Mutations in a nanobody directed at a Thermoplasmata multidrug transporter

The nanobody covers a surface of the target, a multidrug transporter from Thermoplasmata, that is formed mainly by an acidic stretch of helix and the glycine- and proline-containing loop after it. The target sequence may represent a single domain of the protein.

Target: MKNRENMSAEDLRKESDWALFRERRQEWIGKYYTRLLTECAEDLYGPGTPSERFWNLEKHIREKKRILWRLDEFSRTTMHRVITDMLELNVITFADLEGFSDLFTECVKDALDMRKSIPD

Starting binder: QVQLAESGGGLVQAGGSLRLSCAASGRTDNLRSMGWFRQAPGKERDFVAGIRFTKKKAYYADSVKGRFTITRDNYKNTLYLQMDSLKPEDTAVYYCKGLDVDREWYTTDLVWGQGTLVTVSS

Backbone model:
């Protein structure tokens, strides 16, 4: 880790962004788990035969595990993508990025806009 | 809090028809699904038919497919079960069920009506 005395202004802004992500990520991931549990409740307690409900629930969990693995990545190099993913999933909003540098926020906004231009 | 009230049960001859209603009242904004279950004497409650609101998809138990039709009046928050070609095996107390899920506050509530008796005579 660089000594703060030897870091450029850009390096300091990047480290500030990383510190905010490190501080907030667990709360954000927790919000996503809470949403997933409500979606699972709709499968578990919803209509259908017991077999239909069981296998719908299993499929839902299996599909969300892939998303959860990507959101759990924890490095400086993946932070931008993880936050973009969380915005796309509506787990967080741009208000949740208060305190992040303008450069970082614009980079995330550009990435999110690019994703919206690609067909599902 | 959601409250469910069933109506439309009664006595009918085999081959006949009945229409059950389930009116949902109270705070219904977070209802995600509604459905019908039935319980014959000495049996467990069995699924009959239901609707998931977000997918606008109806589900039916195999024993009632083609004979029963479930519909929902979104405007009145009322669930209907049209029961045609009734058989003595359909004799049961029919219960309306609602699933209330608030995704913002993470609450899940299962709501049951008091039931309405359907008797199908041969």
């Amino acid at each position: 880790m660089k000594n703060r005395e030897n870091m450029s202004a850009e390096d300091l802004r990047k480290e500030s962004d990383w510190a905010l992500f490190r501080e907030r990520r667990q709360e954000w991931i927790g919000k996503y788990y809470t949403r997933l549990l409500t979606e699972c409740a709709e499968d578990l307690y919803g209509p259908g035969t017991p077999s239909e409900r069981f296998w719908n629930l299993e499929k839902h969990i299996r599909e969300k595990k892939r998303i959860l693995w990507r959101l759990d990545e924890f490095s400086r190099t993946t932070m931008h993508r993880v936050i973009t993913d969380m915005l796309e999933l509506n787990v967080i909003t741009f208000a949740d990025l208060e305190g992040f540098s303008d450069l970082f926020t614009e980079c995330v906004k550009d990435a999110l806009d690019m994703r919206k231009s690609i067909p599902d | 809090q959601v409250q469910l009230a069933e109506s439309g049960g009664g006595l009918v001859q085999a081959g006949g028809s009945l229409r059950l209603s389930c009116a949902a009242s109270g705070r219904t904004d977070n209802l995600r699904s509604m459905g019908w279950f039935r319980q014959a004497p000495g049996k467990e409650r069995d699924f009959v038919a239901g609707i998931r609101f977000t997918k606008k998809k109806a589900y039916y138990a195999d024993s009632v497919k083609g004979r029963f039709t479930i519909t929902r009046d979104n405007y009145k928050n009322t669930l209907y079960l049209q029961m045609d070609s009734l058989k003595p095996e359909d004799t049961a107390v029919y219960y309306c069920k609602g699933l209330d899920v608030d995704r913002e506050w993470y609450t899940t509530d299962l709501v049951w009506g008091q039931g309405t008796l359907v008797t199908v005579s041969s």

All structures and effects on binding described here are computed, not measured. Residues are numbered sequentially along each chain, without an antibody numbering scheme.

In the starting design, the binder's third hypervariable loop, CDR3, lies along the target helix from Thr34 to Tyr45. Arginines from CDR1, CDR2 and CDR3 converge on target Glu42, while binder Ser33, Phe47, Arg52 and Tyr59 gather around the target loop at Pro47. Each design below is made from the best design so far and compared with it.

1. K97G and L99F alter the binder's CDR3, where Lys97 hydrogen-bonds to the backbone of target Tyr45 and Leu99 rests against target Glu42 and Tyr45. The pair is predicted to weaken binding and is not kept. The variant cannot be placed reliably on the target, so its contacts are unknown. Glycine cannot supply the lysine's hydrogen bond, and phenylalanine may crowd the helix, but the two effects cannot be separated here.

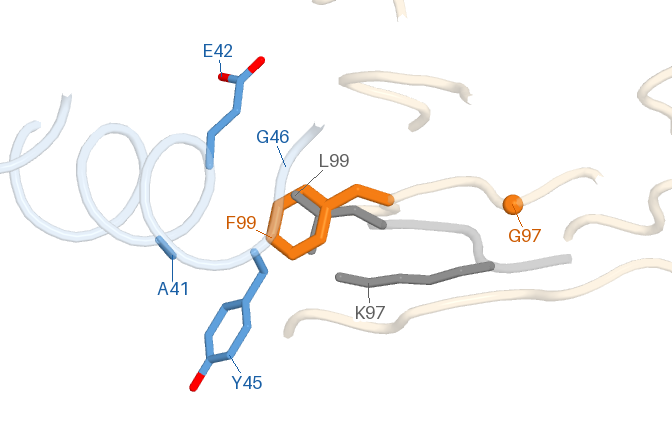
L99F and K97G beside target Ala41, Glu42, Tyr45 and Gly46, with old side chains in gray, new ones in orange and target residues in blue. Only one of the repeated predictions is pictured each time, with dashes for its possible hydrogen bonds; a bond that most other predictions lack is treated as absent in the text.

2. G50E and Y59M change CDR2. Binder Gly50 only grazes target Pro47, whereas binder Tyr59 lies against target Pro47 and Gly48. By the model, this design is much less likely to bind, and the starting design stands. No dependable bound arrangement emerges. A glutamate may bring unwelcome bulk and charge next to the proline, and methionine lacks a flat ring to lay on the loop; either could be responsible.

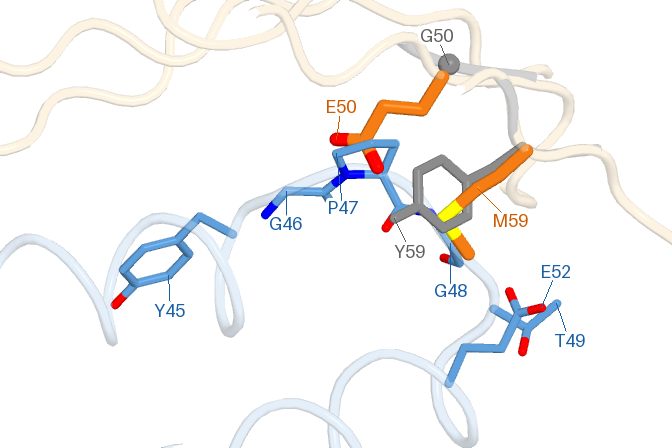
Y59M and G50E, overlaid on the earlier design's pose, near target Pro47, Gly48 and Glu52.

3. V101A shortens a binder CDR3 side chain that touches target Thr38 and Glu42. The mutation is predicted to destabilize the complex and is set aside. The variant's position on the target is uncertain. In this setting, the branched valine may provide nonpolar contact with the helix that alanine does not replace.

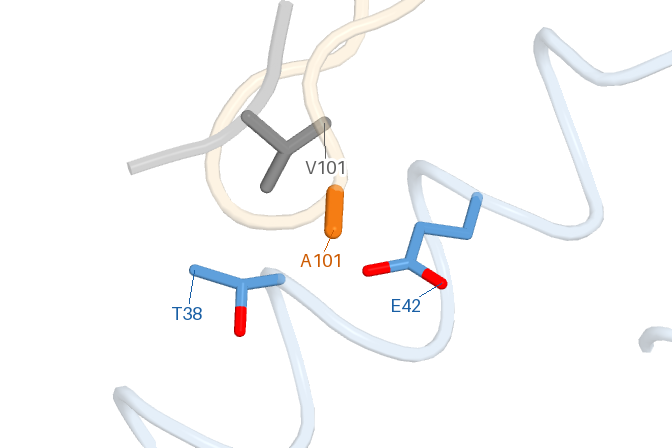
V101A, overlaid on the earlier design's pose, with target Thr38 and Glu42.

4. R32N replaces the binder's CDR1 arginine, which lies against target Glu42 and forms a salt bridge with it. The design is predicted to bind more weakly, so Arg32 stays. Although the new contacts cannot be assigned with confidence, asparagine is shorter and neutral, and loss of the charge pair is a plausible cause.

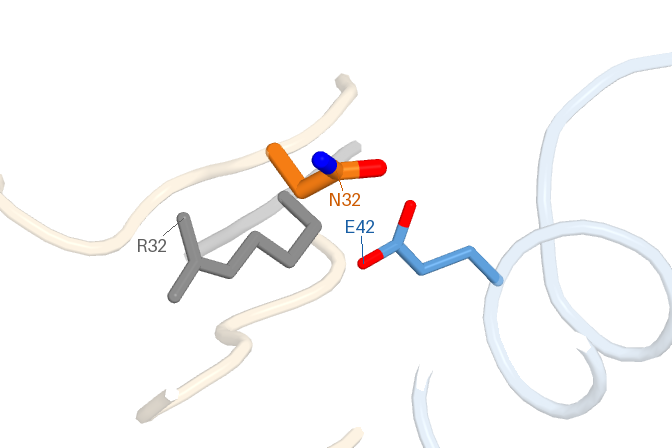
R32N beside target Glu42.

5. T108V exchanges a hydroxyl for a methyl group at a binder CDR3 position that contacts target Tyr45. The mutation is predicted to strengthen binding, and this becomes the best design so far. Val108 still meets target Tyr45 and also reaches Ala41, while binder Val101 loses its contact with target Glu42. Valine has nearly the shape of threonine, so the benefit probably comes from a better chemical match to the nonpolar patch formed by the alanine and the tyrosine ring.

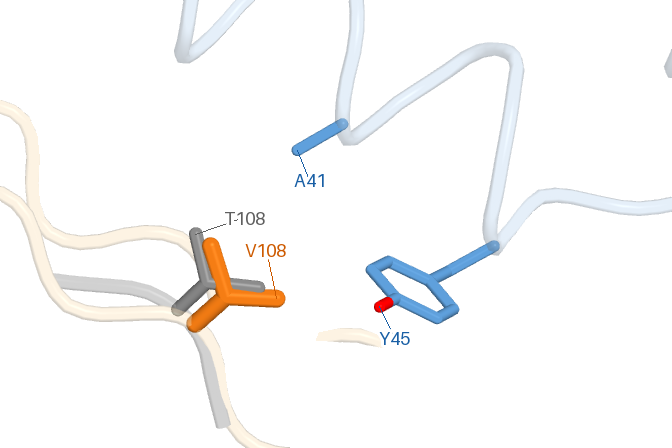
T108V with target Ala41 and Tyr45.

6. V101A and Y106G trim the binder's CDR3, in which Val101 now touches target Thr38 and Tyr106 touches target Thr34. The design is predicted to bind more tightly, and both mutations are carried forward. Ala101 sits against target Glu42, and Gly106 only skims target Thr34 and Thr38. Elsewhere, binder Arg103 gains contact with target Arg35 and Glu39 but gives up a hydrogen bond to Thr38. Binder Tyr59 gains a hydrogen bond to target Asn56, and binder Arg52 loses its contact and salt bridge with target Glu42. A smaller, more flexible CDR3 may settle differently on the helix. Because V101A alone is unfavorable in design 3, its effect may depend on Gly106 or Val108, or its cost may simply be outweighed.

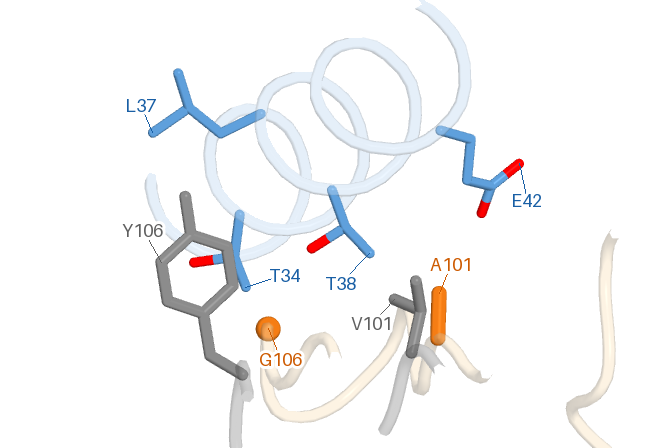
V101A and Y106G along target Thr34, Leu37, Thr38 and Glu42.

7. L99K puts a positive charge in place of binder Leu99, which is nestled against target Glu42 and Tyr45. The mutation is predicted to destabilize the complex severely and is dropped. There is no trustworthy structure of the bound variant. Despite the nearby glutamate, the site may be too enclosed for a lysine, whose charged tip is costly to remove from water.

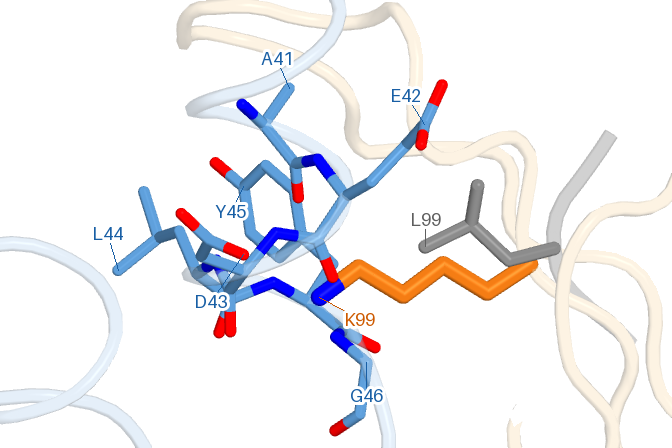
L99K, overlaid on the earlier design's pose, near target Ala41, Glu42 and Tyr45.

8. L99V and W105L reduce two hydrophobic binder residues. Leu99 contacts target Glu42 and Tyr45, and Trp105 brushes target Thr34. By the model, the design is more likely to bind, and it becomes the best design so far. Val99 keeps the contact with target Tyr45 but not with Glu42, and Leu105 remains at the fringe by target Thr34. No added contact explains the gain, and neither mutation can be credited separately.

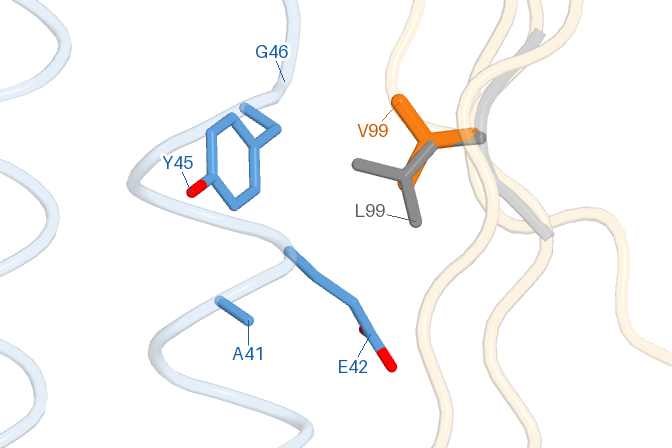
L99V with target Ala41, Glu42, Tyr45 and Gly46.

9. R52I removes a binder CDR2 arginine that touches target Asp43 and Pro47 and forms a salt bridge with the aspartate. Predicted binding is essentially unchanged, and Arg52 is retained. Ile52 contacts only target Pro47. The salt bridge therefore seems to add little overall, perhaps because water competes for it, or because isoleucine compensates against the proline.

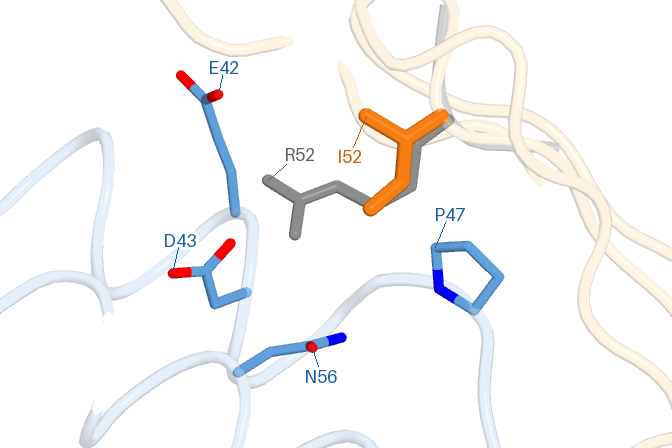
R52I among target Glu42, Asp43, Pro47 and Asn56.

10. D102N neutralizes a binder CDR3 aspartate that makes only glancing contact with target Thr38. The design is predicted to bind about as tightly as the best design so far and is not adopted. Asn102 is just as peripheral, which suggests that the charge here matters little even though the target helix is acidic.

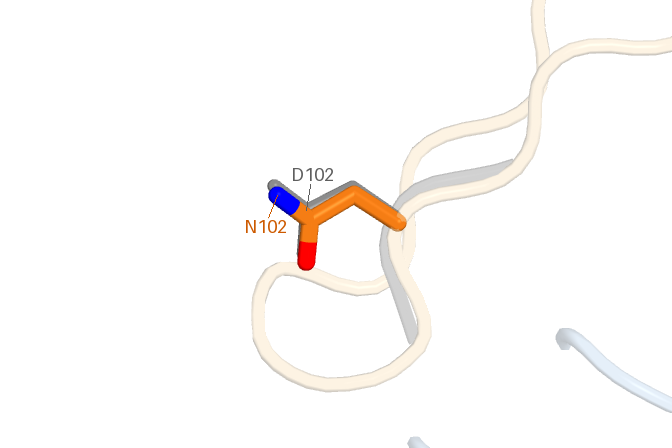
D102N, with no target residue close enough to be drawn.

11. K97V substitutes a short, branched side chain for binder Lys97, the hydrogen-bond partner of the target's Tyr45 backbone. The mutation is predicted to weaken binding greatly, and the lysine stays. How the variant would sit on the target is unresolved. Valine has neither the reach nor the donor group for that bond, and the same is true of glycine in design 1, so the lysine probably acts as an anchor at the end of the helix.

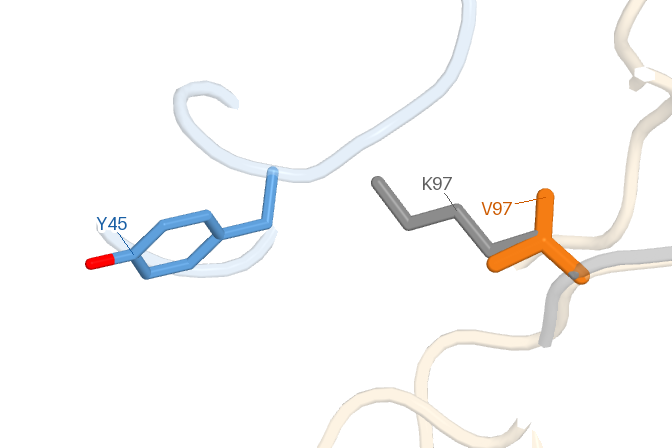
K97V, overlaid on the earlier design's pose, with target Tyr45.

12. R103Y replaces binder Arg103, which runs along target Arg35, Thr38 and Glu39 and forms salt bridges with Glu39 and Glu42. The design is less likely to bind, by the model, and is not kept. Tyr103 covers the same target residues and both touches and hydrogen-bonds to Glu42, while binder Arg52 regains its salt bridge to that glutamate. Since coverage is preserved, the missing positive charge is the likely cause.

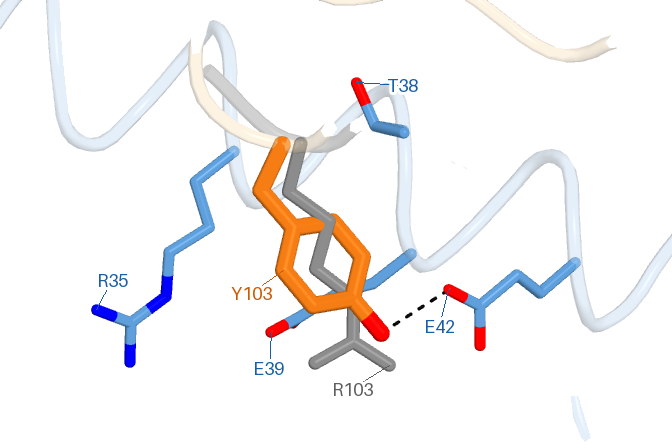
R103Y against target Arg35, Thr38, Glu39 and Glu42.

13. R103F and L105D change binder Arg103, with its salt bridges to target Glu39 and Glu42, and binder Leu105, which scarcely reaches target Thr34. Together they are predicted to destabilize the complex, and neither is carried forward. Phe103 lies on target Arg35, Thr38, Glu39 and Glu42, and Asp105 stays marginal. Binder Arg52 again pairs with target Glu42, but binder Ala101 loses contact with that residue and binder Tyr59 loses its hydrogen bond to target Asn56. The result fits a need for charge at position 103, although an added aspartate near an acidic surface may also contribute.

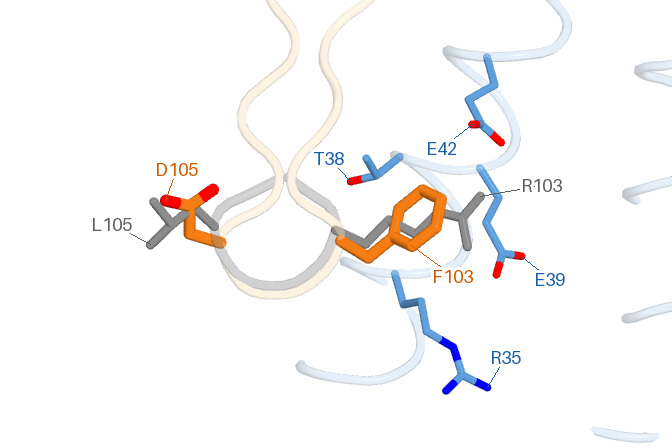
R103F and L105D with target Arg35, Thr38, Glu39 and Glu42.

14. S33M and Y59T alter binder residues facing the target loop. Ser33 touches target Pro47, while Tyr59 rests on target Pro47, Gly48 and Glu52 and hydrogen-bonds to Asn56. The design is predicted to bind far more weakly and is discarded. Met33 reaches target Glu42, Gly46 and Pro47, but Thr59 retains only Glu52. Binder Phe37 and Phe47 gain contacts with the target loop, and binder Val99 shifts from target Tyr45 to Glu42. Binder Arg32 loses its salt bridge, and binder Arg52 leaves target Pro47. The methionine may displace its neighbors, or the missing ring may leave the loop poorly supported.

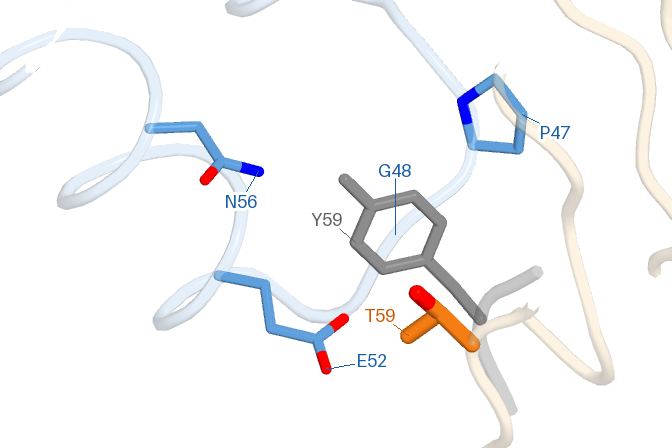
Y59T beside target Pro47, Gly48, Glu52 and Asn56.

15. Y59W and G106F enlarge two binder residues. Tyr59 spans target Pro47, Gly48, Glu52 and Asn56, and Gly106 lies just within reach of target Thr34 and Thr38. The pair is predicted to weaken binding sharply and is not kept. Trp59 holds target Pro47 and Gly48 but lacks the Glu52 contact and the Asn56 hydrogen bond. Phe106 meets target Thr34, and binder Ser33 loses touch with target Pro47. Loss of the tyrosine hydroxyl, renewed bulk in CDR3, or both could account for the result.

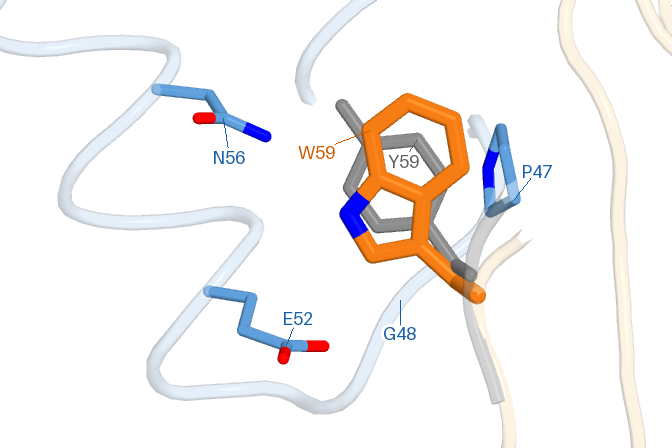
Y59W beside target Pro47, Gly48, Glu52 and Asn56.

The best design overall is design 8, which carries L99V, V101A, W105L, Y106G and T108V, all in CDR3. By the model, it is far more likely to bind than the starting design, and its interface is predicted with moderate confidence.

Final binder: QVQLAESGGGLVQAGGSLRLSCAASGRTDNLRSMGWFRQAPGKERDFVAGIRFTKKKAYYADSVKGRFTITRDNYKNTLYLQMDSLKPEDTAVYYCKGVDADRELGTVDLVWGQGTLVTVSS

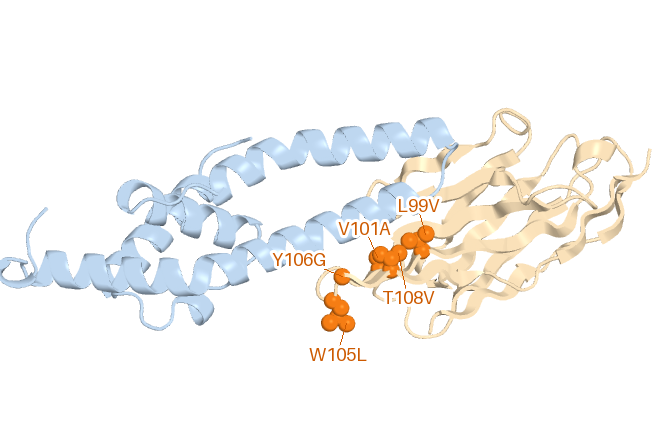
The whole final complex, with the target in pale blue, the binder in pale orange and the side chains that differ from the start as orange spheres.

Against this target, the predictions favor positive side chains at binder positions 32 and 103 to pair with target Glu42 and, for Arg103, also Glu39. They favor lysine at 97 to reach the backbone of target Tyr45, and compact nonpolar residues at 99 and 108 over target Tyr45 and Ala41. Tyrosine at binder position 59 appears to suit the target's Pro47 loop and Asn56, with small residues at binder positions 33, 50 and 106, although these preferences rest on paired mutations. Alanine at 101 is favored only as part of the remodelled CDR3, while the charges at binder positions 52 and 102 seem dispensable. The changes to avoid are a lysine at 99, a short side chain at 97, neutral replacements for Arg32 or Arg103 and, more tentatively, extra bulk around the target loop or at binder position 106.